Side chains at the interface of a 92-residue minibinder

The target is a dinitrogenase iron-molybdenum cofactor biosynthesis domain-containing protein from Methanobacterium.

Target sequence: MSIKVAVASSDGKYINQHFGMASQFLIFQLNDDGTHKFLELRENKPACGVDGHSATSMEDSVKLIADCQVVIASQIGPGAIDILLENNIDPYIAPTFIEDALEKMVEIRKKKND

Starting binder sequence: NKYIERHKELAKEFFNLHAEIIKLYKKAGVKDANYIPDLPYTFPKPPQPLVPELVEKIKDPKIKKEAEKYADMIFDVEFEISEALREIKKSQ

Folding the sequences together gives this model.
Amino acid sequence: MSIKVAVASSDGKYINQHFGMASQFLIFQLNDDGTHKFLELRENKPACGVDGHSATSMEDSVKLIADCQVVIASQIGPGAIDILLENNIDPYIAPTFIEDALEKMVEIRKKKND
Amino acid sequence: NKYIERHKELAKEFFNLHAEIIKLYKKAGVKDANYIPDLPYTFPKPPQPLVPELVEKIKDPKIKKEAEKYADMIFDVEFEISEALREIKKSQ
């Protein structure tokens, strides 16, 4: 089975955005054979709203990635963890290279399947 | 219960590992590398360089290789903290 992983990154190299402040998510597919594939970029309005009519809720950011089984960010606040878990999205914190974090996720999935 | 104790142990290890890698940054002459690390799942502080960004600045290959080992351990500990907190929340 393949899964989708949402990554909070502004540069496509590092996981460098906090979940609550992320302007975009990069969506990856992790395959059972240990490979991964970039799928798309999804633009996000950060969960912390601004004055006026454009405030964005935490639920809207979670809905944007609701088809993903995992989200990885440089930091995730305690309130966001609750909402992500309620929506069956596993939160991980990995302020490192995207490629290294995805390789770790592949390793974790192999151990659980064994 | 056991996950609460595990989280406390992981937090201590997290801070110790960062203290060790900061010593390597200083030994290598990396500027702006003395910071107080944020525990996972806390509200963010002002932006700070990421561990891999600092490790990339190390020119001495022996120091860089040692720093890479600490960076890997920090990544593993951050992951284990995430697992412990998820288990604590599932038990509530």

All structures and outcomes here are computed rather than measured, and real binding may differ.

The first trial changes Pro52 to Gln in the binder's second helix, where the proline rests against the target's Tyr14, Thr96 and Phe97. Predicted affinity falls, so the starting design remains the current lead. The variant has no reliable placement on the target, leaving its contacts unknown. A flexible, polar glutamine probably fits this aromatic patch less well than a rigid ring.

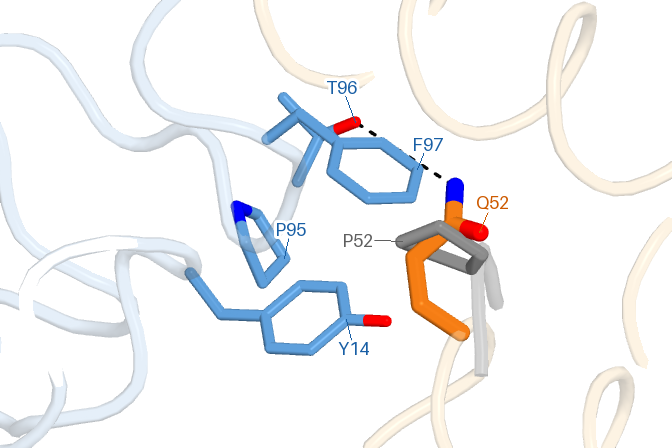
Binder Pro52 (gray) to Gln (orange), with target Tyr14, Pro95, Thr96 and Phe97 in blue. In every panel, a dashed line is a polar contact in that particular model; some don't hold up in repeat predictions, and the text doesn't count them.

The next mutation, Pro52 to Ile, offers the same patch a branched hydrocarbon. Computed binding goes down, and the bound arrangement is again uncertain. Hydrophobicity alone apparently cannot replace proline's shape or its restraint on the backbone.

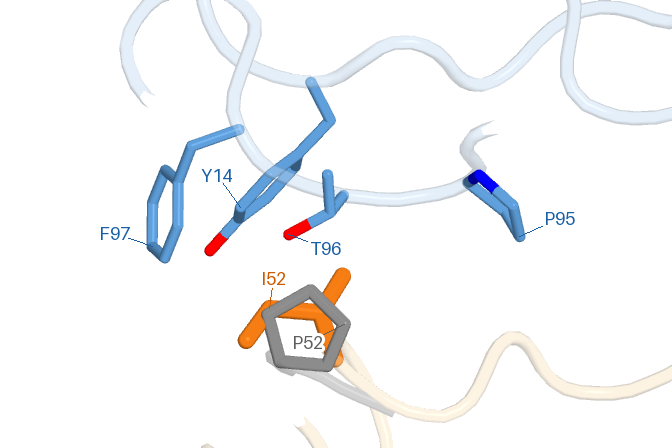
Pro52 to Ile, beside target Tyr14, Pro95, Thr96 and Phe97.

Leu50 to Asn alters a binder loop residue that lies against the target's Tyr14, Asn16 and Pro95. The modelled interaction gets weaker. No dependable complex emerges, but a polar amide is likely a poor substitute for leucine against the tyrosine and proline rings.

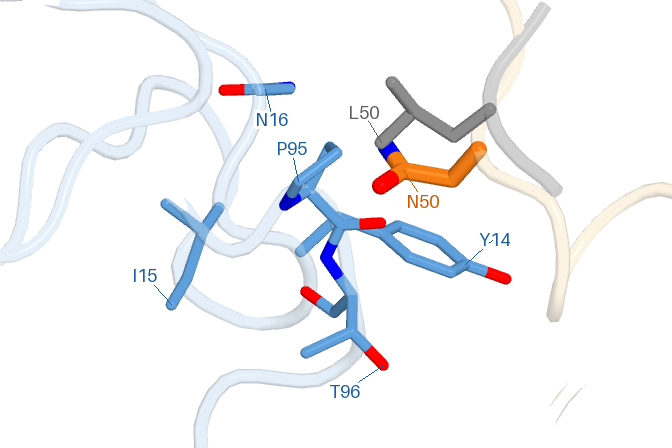
Leu50 to Asn, with target Tyr14, Ile15, Asn16, Pro95 and Thr96.

In the binder's third helix, Arg86 to Trp replaces a side chain that touches target Leu85. Predicted binding is essentially unchanged, and the mutation is not kept. The tryptophan retains Leu85 and also reaches the target's Asp90 and Pro91, so covering more surface does not necessarily help.

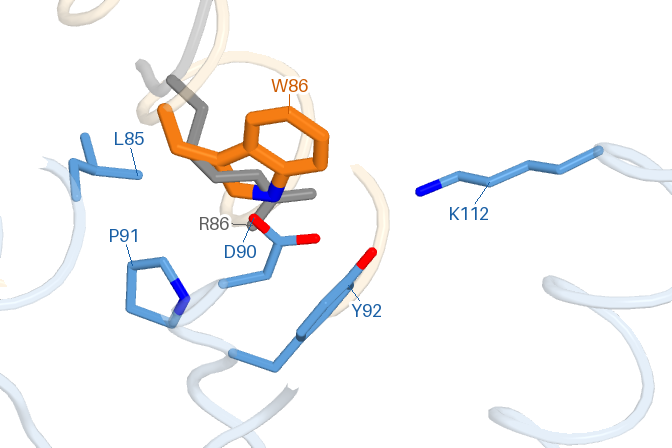
Arg86 to Trp, near target Leu85, Asp90, Pro91, Tyr92 and Lys112.

Pro52 to Ala puts a methyl group in place of the binder ring that meets target Tyr14, Thr96 and Phe97. Predicted affinity falls sharply, and the binder cannot be placed with confidence. Alanine suits helices, but it presumably supplies neither the contact surface nor the rigidity of proline.

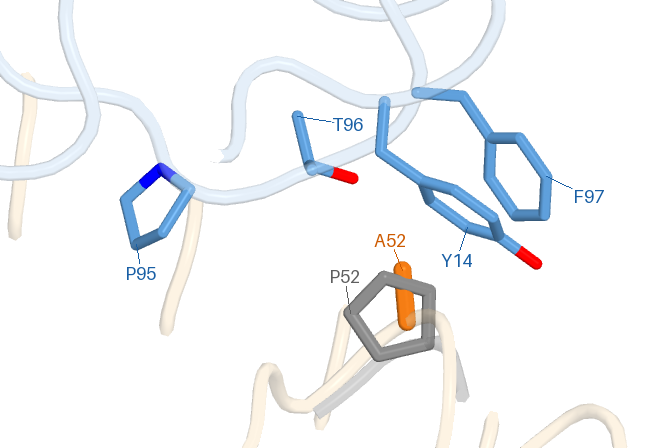
Pro52 to Ala, with target Tyr14, Pro95, Thr96 and Phe97.

At the neighboring binder position, Glu53 to Val removes the charge from a residue that leans on target Tyr14. Computed binding holds about level, and the current lead stays. Valine touches the same tyrosine, which suggests that this contact does not need a carboxylate.

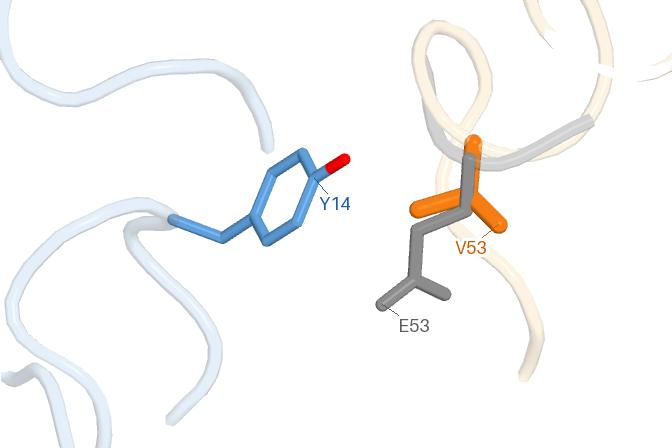
Glu53 to Val, next to target Tyr14.

Glu56 to Phe replaces a binder residue that forms a salt bridge with target Lys13, hydrogen bonds to Tyr14 and lies against Phe97. The modelled interaction gets much weaker, with no trustworthy bound structure. Phenylalanine can make neither the salt bridge nor the hydrogen bond, and aromatic neighbors seem unable to compensate.

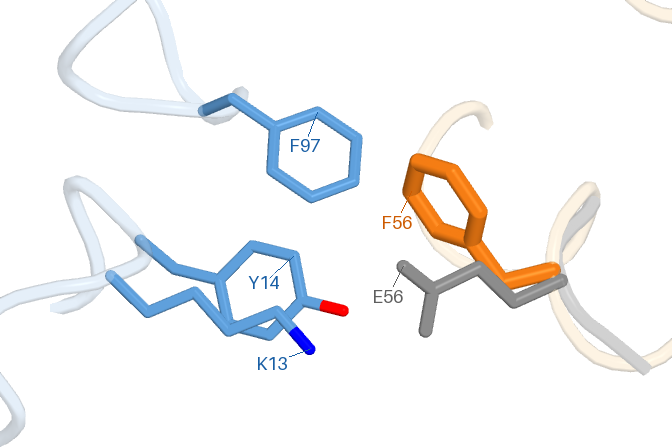
Glu56 to Phe, with the variant superimposed on the earlier design's pose beside target Lys13, Tyr14 and Phe97.

In the binder's loop, Asp38 to Tyr enlarges a residue that only grazes target Gln75. Predicted binding is reduced, and the variant's position is uncertain. So slight an original contact does not explain the loss.

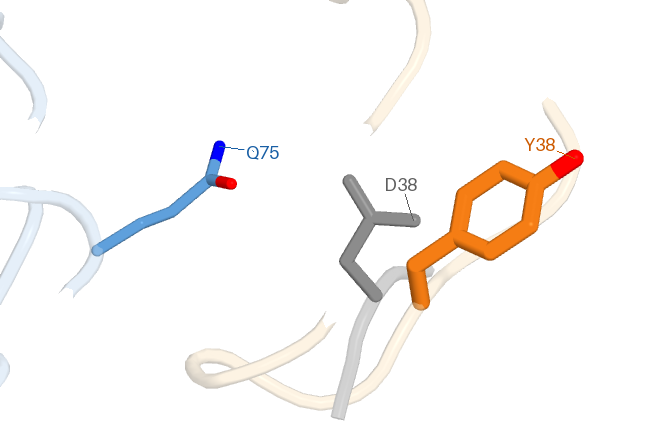
Asp38 to Tyr, near target Gln75.

Pro52 to Glu introduces a negative charge where the binder's proline meets target Tyr14, Thr96 and Phe97. Computed binding goes down steeply. No reliable contacts can be assigned, but the cost of drawing a carboxylate out of water may add to the cost of losing the ring.

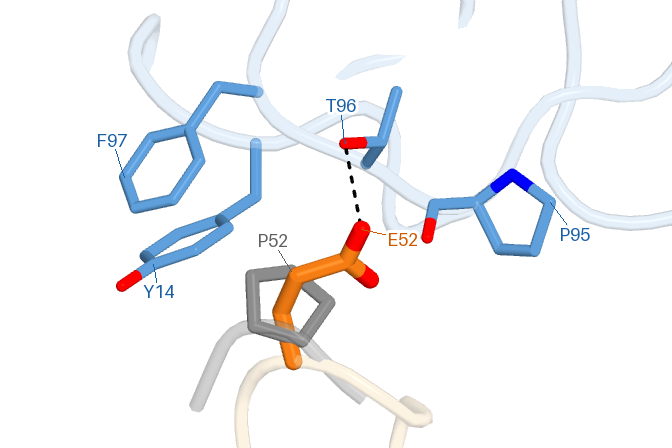
Pro52 to Glu, alongside target Tyr14, Pro95, Thr96 and Phe97.

Pro44 to Asn changes a proline in the binder's loop that touches target His18. Predicted affinity stays about the same, and the proline is retained. Asparagine finds no lasting contact. The backbones of binder Leu39 and Tyr41 also lose their hydrogen bonds to target Gln75, and Tyr41 leaves target Ile76. This stretch of loop appears to tolerate some rearrangement.

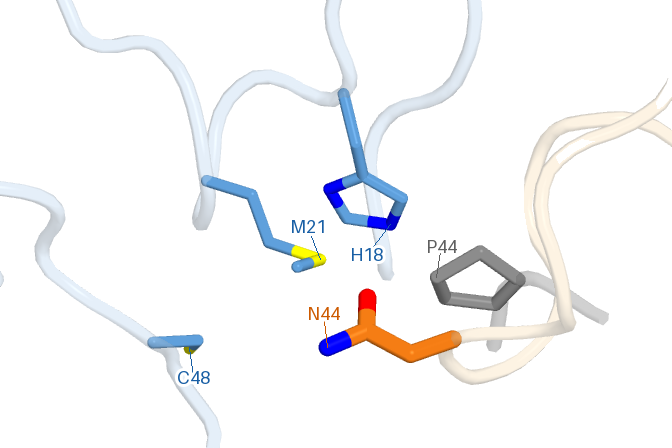
Pro44 to Asn, with target His18, Met21 and Cys48.

Phe75 to Tyr adds a hydroxyl to a ring on the binder's third helix that sits against target Ala94, Thr96, Ala101 and Lys104. Predicted binding is greatly reduced, and no convincing complex results. The site may lack room for the hydroxyl, or may bury it without a hydrogen bond partner.

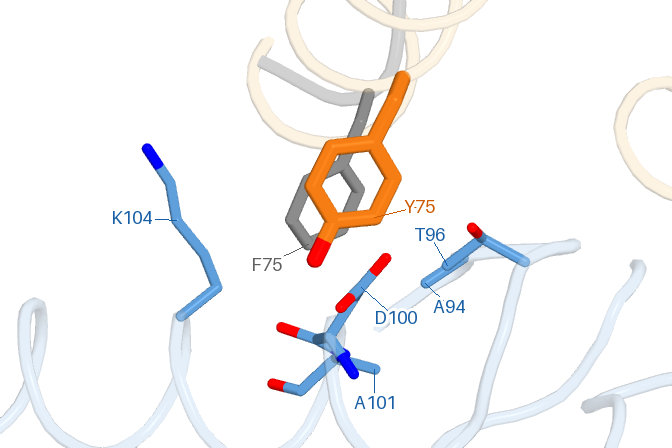
Phe75 to Tyr, among target Ala94, Thr96, Asp100, Ala101 and Lys104.

Glu53 to Ile revisits the binder glutamate that rests on target Tyr14. The modelled interaction gets weaker, and the binder's placement becomes doubtful. Since valine is tolerated, isoleucine's extra carbon may be hard to accommodate, but the contacts do not settle the matter.

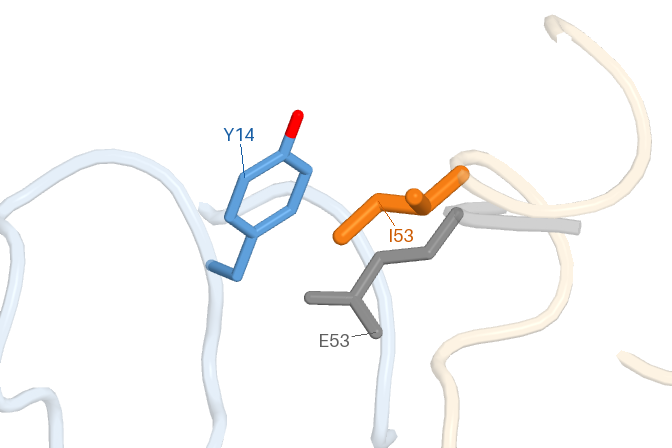
Glu53 to Ile, beside target Tyr14.

Phe43 to Glu exchanges an aromatic residue of the binder's loop, in contact with target Pro78, for an acidic one. Predicted affinity rises, and this variant becomes the current lead. Glutamate still touches Pro78, so the contacts offer no clear explanation. Possibly the position is exposed enough to favor a polar side chain.

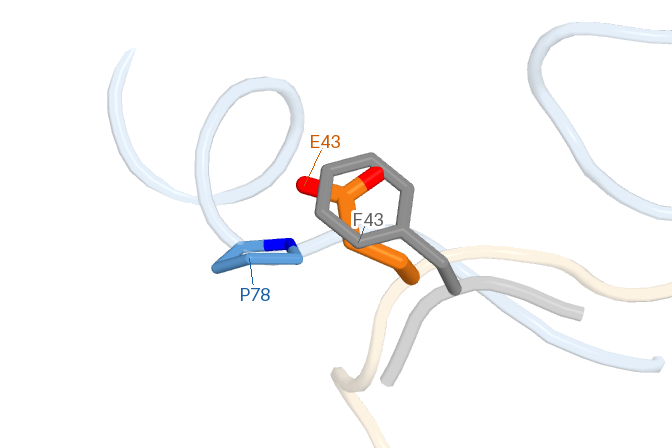
Phe43 to Glu, next to target Pro78.

With Glu43 in place, Glu78 to Val changes a residue of the binder's third helix that lies against target Pro95. Computed binding hardly moves, and the mutation is set aside. Valine touches target Ile93 as well as Pro95. The backbones of binder Pro40 and Thr42 gain hydrogen bonds to target Ile76 and His18, respectively, and binder Lys89 settles against target Asp82. However, binder Tyr41 loses its hydrogen bonds to target Gln75 and Pro91 and its contact with Ile76. The gains and losses may cancel.

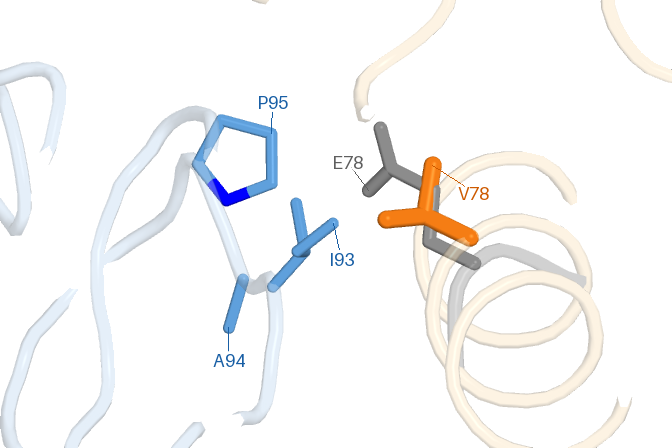
Glu78 to Val, with target Ile93, Ala94 and Pro95.

Phe75 to Leu puts a smaller, aliphatic side chain where the current lead's ring touches target Thr96, Asp100, Ala101 and Lys104. Predicted binding is improved, and Leu75 joins Glu43 in the current lead. Leucine keeps only Thr96 and Asp100, while binder Phe79 takes up target Ala101 and binder Glu83 meets target Tyr92. Binder Glu43 parts from target Pro78, and binder Glu56 loses its polar bonds to target Lys13 and Tyr14. Taken with the tyrosine result, this suggests that less bulk at position 75 lets the third helix seat better.

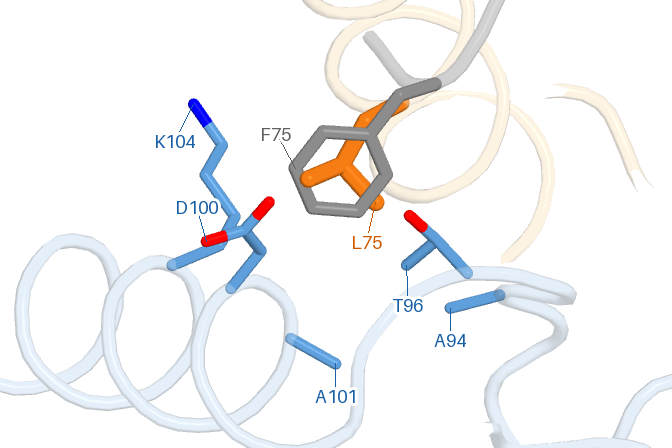
Phe75 to Leu, among target Ala94, Thr96, Asp100, Ala101 and Lys104.

One helical turn along the binder, Phe79 to Gln replaces a ring surrounded by target Tyr92, Ala94, Ala101, Lys104, Met105 and Ile108. Predicted affinity falls a long way, and phenylalanine stays. The variant has no dependable bound structure, but a smaller, polar side chain would probably leave this largely hydrophobic pocket poorly filled.

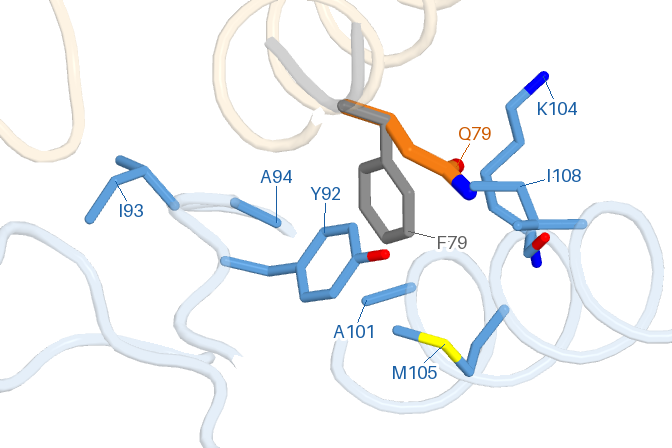
Phe79 to Gln, with the variant superimposed on the earlier design's pose among target Tyr92, Ile93, Ala94, Ala101, Lys104, Met105 and Ile108.

Tyr41 to Gly removes a side chain from the binder's loop. The tyrosine touches target Ile81 and Ile93 and hydrogen bonds to the backbone of Pro91, while its own backbone bonds to target Gln75. The modelled interaction gets much stronger, and the mutation is kept. Glycine preserves only the backbone bond to Gln75. Elsewhere, binder Glu56 regains its salt bridge to target Lys13 and its hydrogen bond to Tyr14, and binder Arg86 loses contact with target Asp90. A less bulky, more flexible loop may allow the second and third helices to fit well at the same time.

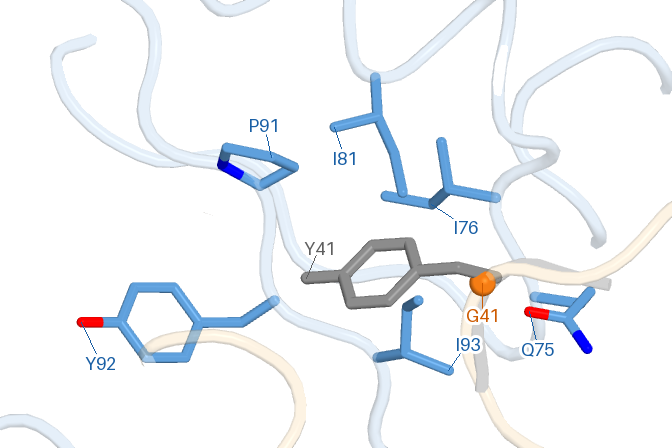
Tyr41 to Gly, with target Gln75, Ile76, Ile81, Pro91, Tyr92 and Ile93.

The best design overall combines Phe43 to Glu, Phe75 to Leu and Tyr41 to Gly. Its predicted binding is greatly improved over the start, and its interface is modelled with confidence.

Final binder sequence: NKYIERHKELAKEFFNLHAEIIKLYKKAGVKDANYIPDLPGTEPKPPQPLVPELVEKIKDPKIKKEAEKYADMILDVEFEISEALREIKKSQ

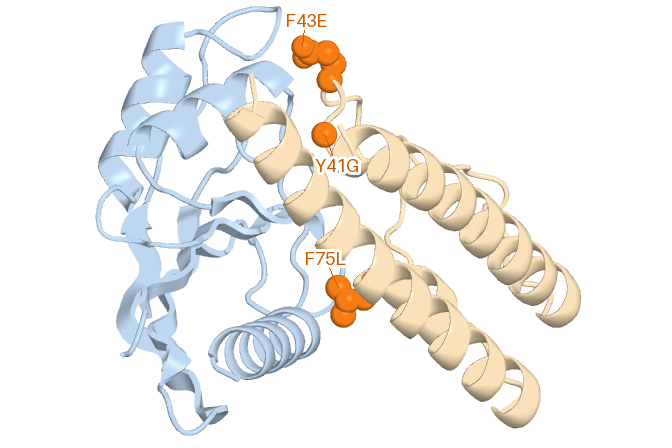
The whole final complex, with the target in pale blue, the binder in pale orange and the mutated residues Gly41, Glu43 and Leu75 as orange spheres.

Against this target, the predictions favor a binder anchored in two places. At the patch around target Tyr14 and Phe97, they favor a hydrophobic Leu50, a rigid Pro52 and an acidic Glu56 that can pair with target Lys13. In the pocket lined by target Tyr92, Met105 and Ile108, they favor a large nonpolar residue such as Phe79. The best design also retains salt bridges from binder Asp76 to target Lys104 and from binder Lys89 to target Asp82, although no trial tests them.

Around these anchors, the predictions prefer a binder with less aromatic bulk: leucine at 75, glutamate at 43 and glycine at 41, where the backbone alone holds target Gln75. They argue against replacing Pro52, against polar amides at 50 or 79, and against phenylalanine at 56, isoleucine at 53 and tyrosine at 38 or 75. Extra contacts at binder positions 78 and 86 bring no clear predicted gain, so the fit of the whole interface seems to matter more than the reach of any one side chain.